Side-chain replacements in a nanobody directed at (4S)-4-hydroxy-5-phosphonooxypentane-2,3-dione isomerase

A proline at the start of a helix is the landmark of this site on (4S)-4-hydroxy-5-phosphonooxypentane-2,3-dione isomerase. The starting nanobody surrounds it with CDR1 and CDR2 side chains, while the framework and CDR3 cover the neighboring surface.

Target sequence: MFAVVVTLNFDPATEDEFMPLMRENVRATFHNEPGCHQFDLCTDPDRPGEVFLYETYEDAAAFQTHLKTPHFLAFDAAVQHLVTGRDVRTFVNVSAHPNPNAATQ

Starting nanobody: DVQLVESGGGLVQPGGSLRLSCAASGFTFSDHVMGWFRQAPGKEREFIGAISGDGSSTFYAVSEKGRFTISRDNSKNTLYLQMNSLRPEDTAVYYCAALFVDEETYTPITYWGQGTLVTVSS

Here is the predicted structure of the unmutated complex.
Amino acid sequence: MFAVVVTLNFDPATEDEFMPLMRENVRATFHNEPGCHQFDLCTDPDRPGEVFLYETYEDAAAFQTHLKTPHFLAFDAAVQHLVTGRDVRTFVNVSAHPNPNAATQ
Amino acid sequence: DVQLVESGGGLVQPGGSLRLSCAASGFTFSDHVMGWFRQAPGKEREFIGAISGDGSSTFYAVSEKGRFTISRDNSKNTLYLQMNSLRPEDTAVYYCAALFVDEETYTPITYWGQGTLVTVSS
């Protein structure tokens, strides 16, 4: 399991342009990439102009595949002029602890 | 030196068709995702669609209604946009783009052509 943690900042005045593009990127990643296991889009009304993404992939190669997809690269190019800050961190070791009440055991 | 040169724009009547071409050089064309964008007067640049390096995967804007088709010919280093059933609201400058990401910073690296004007008017 390979984790990717992203914070993107944008001018809050451009939210109506930025957010539909971001939501489509999330949707397209889940529908087109079997190697993407989780892709959470997080926002907080007390921090406008900020999104936080928690992404997990089967491995680092699955993330490299994501970076070369038409939907990601289209999103990246389309929002380039809107983004005012970007922080990306990757983690090669992930200890996932699923909720035992949600599992079959 | 990455170069993208669009051609095939012009004046067309409503309901007509037009095929745009983009000649690419200065990079390994078949390894890279290519895209089409457009910008109408007074509007923001709008994504149309993108195609994978080998041409096996395409992705179109949610607003696209199937009138436009992206294709590529890797033997000619050329990207295409087939536009059918054109309407006056399709009037815009159309841009070819080579879509890269910096592998160290994950920031976009986009190379743009100069654009080709499409005017849809009777």

All structures and effects on binding described here come from computation rather than measurement. Numbering is sequential along each chain and follows no antibody scheme. Each variant is made from, and compared with, the best design so far, called the parent.

1. Ser57Asp/Phe100Arg/Glu103Leu ranks higher and becomes the parent. Binder Asp57 rests against target Pro70, which serine only grazed. Binder positions 100 and 103 remain peripheral, the former near target Leu73 and the latter moving from target Lys68 toward Gln64 and Leu67. Elsewhere, binder Val101 meets target Phe72, and binder Tyr106 gains a backbone hydrogen bond to target Arg86. The gain cannot be assigned to any one replacement.

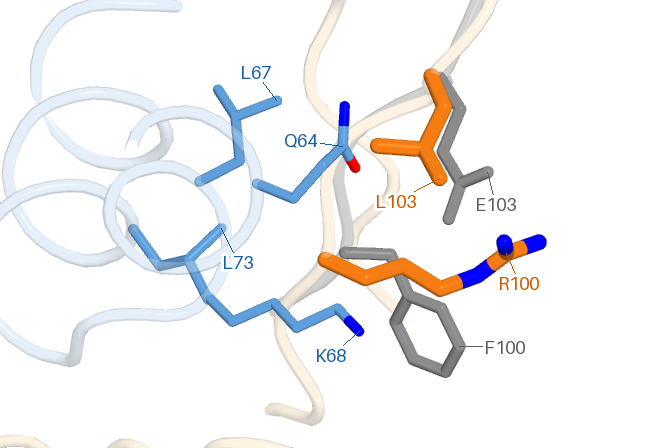
Glu103Leu and Phe100Arg beside target Gln64, Leu67, Lys68 and Leu73, with old side chains gray, new ones orange and target residues blue. Here and below, any dashes link polar atoms that lie close in one sampled model; the text goes by what most predictions agree on, which may be fewer bonds.

2. Leu99Val brings a predicted loss and is discarded. Valine still contacts target Leu73, but the pose shifts. Although some new contacts form, binder Phe59 and Val62 leave target Glu24, and binder Val101 leaves target Phe72. The shorter side chain may reach the helix only at the expense of the fit elsewhere.

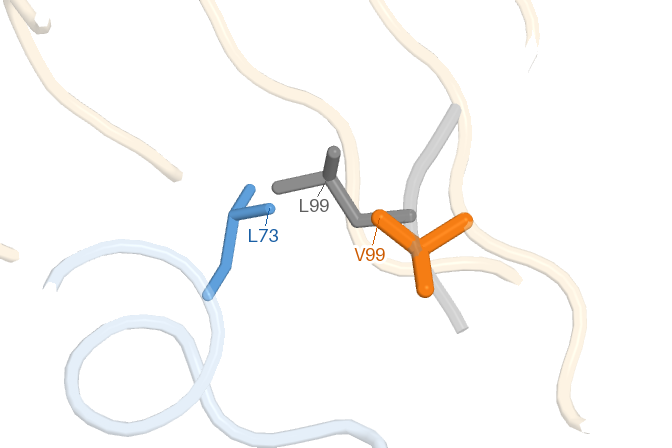
Leu99Val beside target Leu73, with the old binder superimposed on the new pose.

3. With Phe59Leu, computed binding goes down, so phenylalanine stays. Its ring, in CDR2, spans target Glu24, Ala28, Pro70, His71 and Ala74. Leucine retains only Pro70 and His71, and binder Val62 also loses target Glu24. Hydrophobicity alone seems insufficient where a broad ring can bridge separate helices.

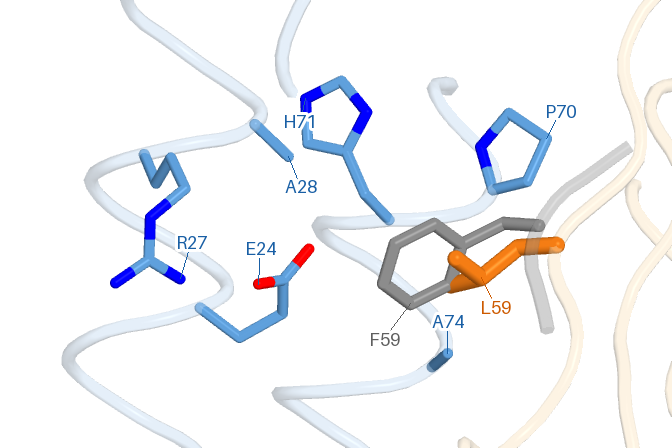
Phe59Leu among target Glu24, Ala28, Pro70, His71 and Ala74.

4. Asp57Glu leaves the ranking essentially unchanged and is not adopted. Either acid lies against target Pro70 from this CDR2 position, and the extra methylene finds no new partner.

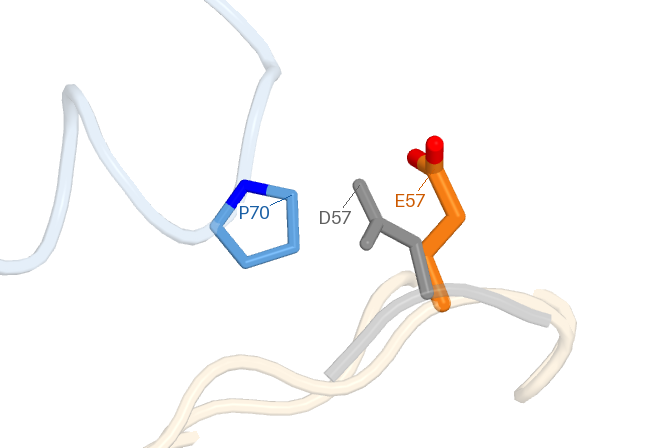
Asp57Glu beside target Pro70.

5. Arg100Met ranks about level with the parent, which is retained. Both CDR3 side chains merely brush target Leu73, suggesting that the positive charge contributes little. Binder Val101 loses its contact with target Phe72 at no evident cost.

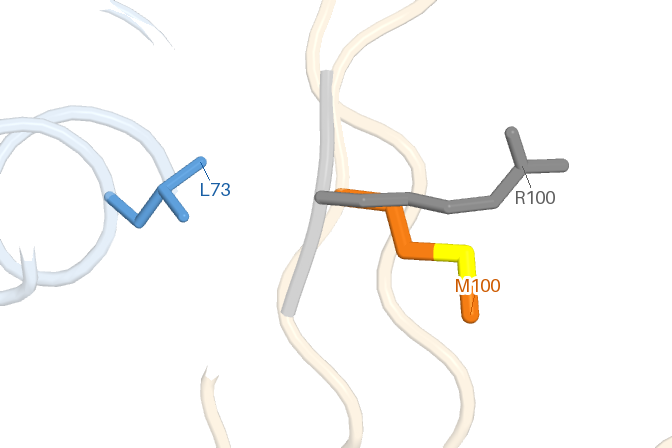
Arg100Met near target Leu73.

6. Asp57Val makes no appreciable difference to computed binding, and aspartate stays. Valine sits against target Pro70 as both acids do, so this contact appears indifferent to charge.

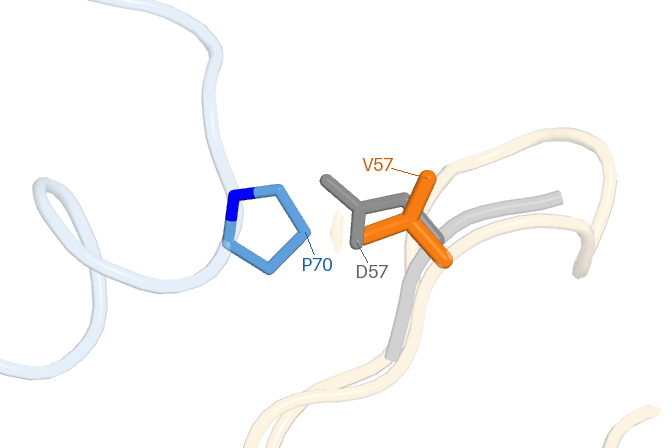
Asp57Val next to target Pro70.

7. Phe59Gln/Leu99Tyr/Pro108Ser ranks lower and is set aside. Binder Gln59, like leucine before it, keeps only target Pro70 and His71. In CDR3, Tyr99 extends from target Leu73 to Ala77, Ser108 hydrogen-bonds to target Asp76 but gives up Gln80, and Val101 separates from target Phe72. Losing the ring at position 59 is a plausible cause, though the other replacements may contribute.

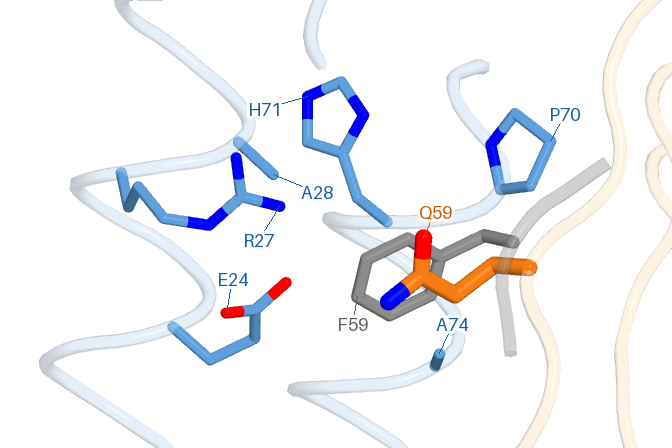
Phe59Gln among target Glu24, Ala28, Pro70, His71 and Ala74.

8. Leu103Glu, a return to the starting residue, yields neither a predicted gain nor a loss, and leucine is kept. Leucine skims target Gln64 and Leu67, while glutamate skims Gln64 and Lys68. In this parent the position seems too loosely engaged for its chemistry to matter, which argues against it as the sole source of the first variant's gain.

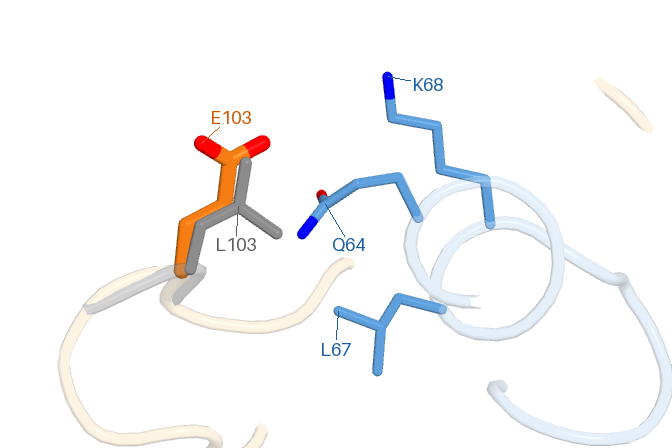
Leu103Glu near target Gln64, Leu67 and Lys68.

9. With Thr110Tyr, computed binding goes up, and this variant becomes the parent. Threonine in CDR3 scarcely reaches target Ala77 and Gln80, whereas tyrosine lies along Asp76, Ala77 and Gln80 and hydrogen-bonds to Asp76. A ring tipped with a hydroxyl plausibly suits a surface where a small alanine adjoins a carboxylate. The loop also adjusts: binder Leu103 meets target Lys68, binder Pro108 eases away from target Asp76 and Gln80, and binder Tyr106 loses its backbone bond to target Arg86.

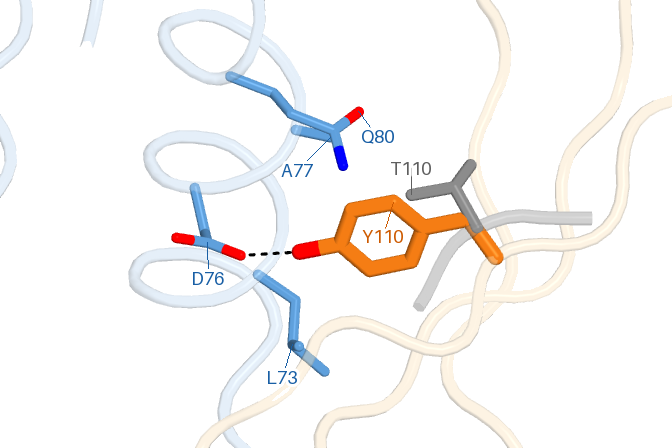
Thr110Tyr beside target Leu73, Asp76, Ala77 and Gln80.

10. Tyr110Ala gives a predicted loss, so tyrosine is retained. Alanine has no lasting contact with the target, forfeiting both the packing and the hydrogen bond to Asp76. Binder Tyr106 and Pro108 recover their earlier contacts, and binder Leu103 leaves target Lys68. The recovered contacts evidently do not make up for the tyrosine.

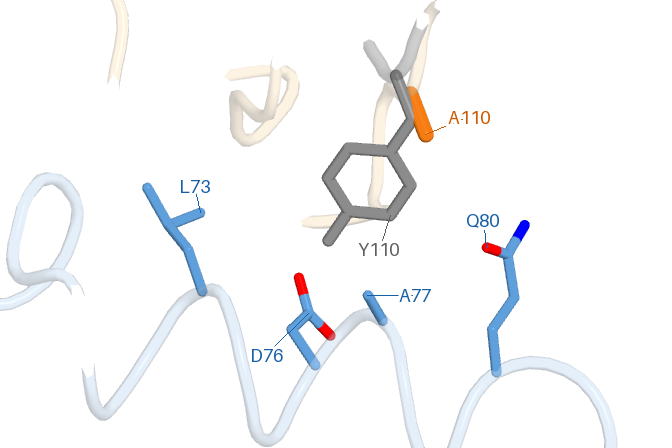
Tyr110Ala beside target Leu73, Asp76, Ala77 and Gln80.

11. Phe29Ile/His32Asn/Pro108Thr ranks much like the parent and is not carried forward. Neither CDR1 position steadily engages the target before or after. Binder Thr108 contacts target Phe72 and hydrogen-bonds to Asp76, and the framework gains contact with target Leu73. However, binder Phe59 loses target Glu24, and binder Leu103 loses target Leu67 and Lys68, so the changes may cancel.

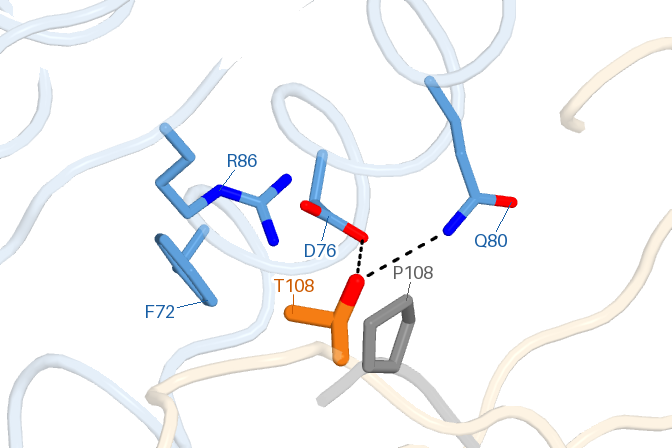
Pro108Thr among target Phe72, Asp76, Gln80 and Arg86.

12. Val101Ile produces a predicted gain and is taken as the new parent. Valine in CDR3 touches target Phe72 and Leu73, and isoleucine keeps both while reaching Leu67. The added carbon probably fills this hydrophobic patch more completely while preserving the branched shape. Binder Tyr106 also gains target Thr90 and binder Tyr110 gains target Leu73, although binder Leu103 loses target Lys68.

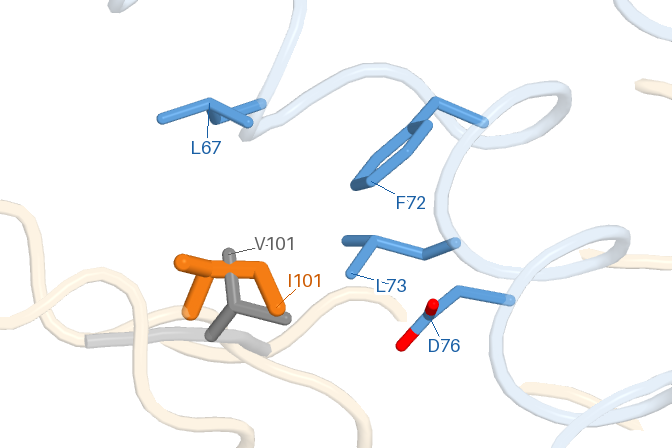
Val101Ile among target Leu67, Phe72, Leu73 and Asp76.

13. With Gly53Ala, computed binding holds steady, and the parent stands. Neither residue at this CDR2 position makes a persistent target contact, so the methyl group appears to be simply tolerated.

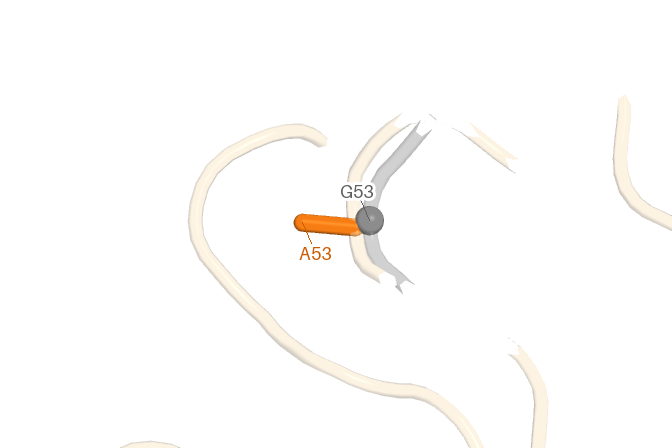
Gly53Ala, with no target residue near enough to be drawn.

14. Phe59Ala ranks lower and is dropped. Alanine remains against target Pro70 and His71 but cannot reach Glu24, Ala28 or Ala74. Leucine and glutamine lose the same partners, strengthening the inference that the span of the ring is what counts.

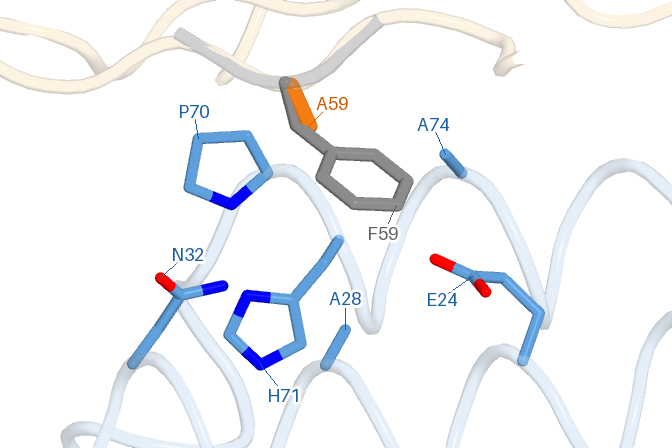
Phe59Ala among target Glu24, Ala28, Pro70, His71 and Ala74.

15. Leu103Glu, repeated in the present parent, brings a predicted loss, and leucine stays. Leucine now lies firmly against target Gln64 and Leu67. Glutamate keeps Gln64 and forms a salt bridge with target Lys68, but abandons Leu67. The contrast with variant 8 suggests that leucine matters once it is properly seated, and that an ion pair, with its desolvation cost, does not then replace it.

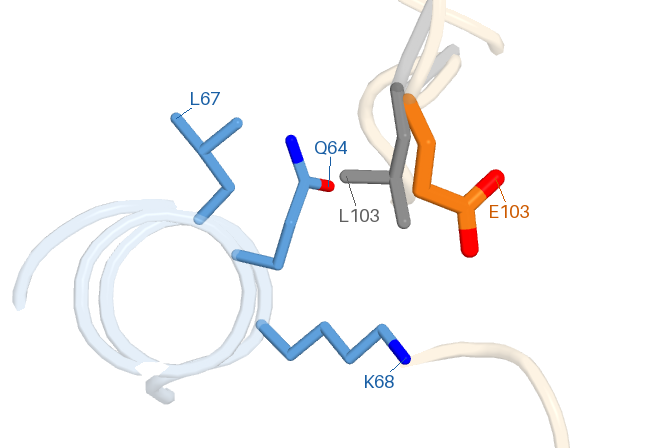
Leu103Glu beside target Gln64, Leu67 and Lys68.

16. Pro108Ser sends computed binding down and is not kept. Proline lightly touches target Asp76, Gln80 and Arg86, whereas serine hydrogen-bonds to Asp76 and Arg86. Some packing is gained elsewhere, but binder Phe59 loses target Glu24 and Ala28. The local contacts do not explain the loss. Proline may help shape CDR3, and threonine's added packing may have compensated in variant 11, though that variant carries other replacements.

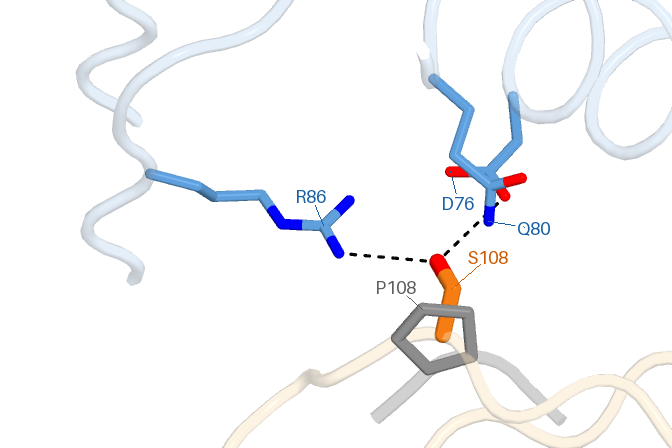
Pro108Ser near target Asp76, Gln80 and Arg86.

The best design overall is variant 12, which carries Ser57Asp/Phe100Arg/Val101Ile/Glu103Leu/Thr110Tyr. It ranks far higher than the starting nanobody, and its interface is predicted with confidence.

Final nanobody: DVQLVESGGGLVQPGGSLRLSCAASGFTFSDHVMGWFRQAPGKEREFIGAISGDGSDTFYAVSEKGRFTISRDNSKNTLYLQMNSLRPEDTAVYYCAALRIDLETYTPIYYWGQGTLVTVSS

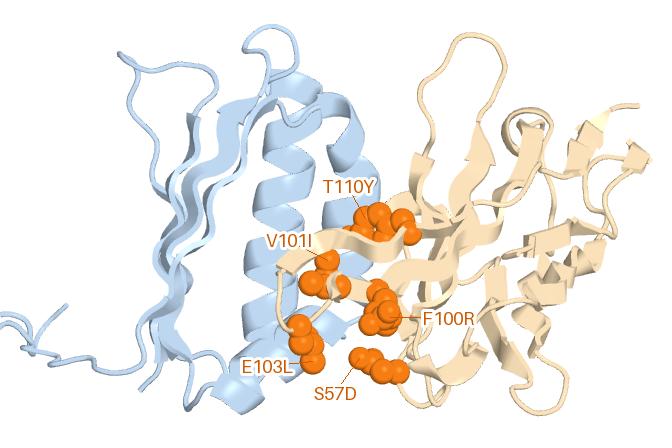
The final complex, with the target pale blue, the binder pale orange and side chains that differ from the start as orange spheres.

The predictions favor a binder that covers the target helix from Pro70 to Gln80, and its flanks, with aromatic and aliphatic side chains of sufficient reach. Binder position 59 prefers phenylalanine, bridging that helix to target Glu24 and Ala28. Binder position 110 prefers tyrosine, combining packing with a hydrogen bond to target Asp76. Isoleucine at binder position 101 suits target Leu67, Phe72 and Leu73, supported by leucines at binder positions 99 and 103. Binder Val33, Phe37, Phe47 and Tyr106 also line the modelled interface, but their preferences are untested. Binder positions 53, 57 and 100 tolerate the alternatives tried.

The predictions disfavor smaller side chains at binder positions 59, 99 and 110, glutamate in place of a well-seated Leu103, and serine in place of Pro108. A new hydrogen bond or salt bridge brings no predicted benefit in the variants where binder Phe59 or Leu103 loses packing.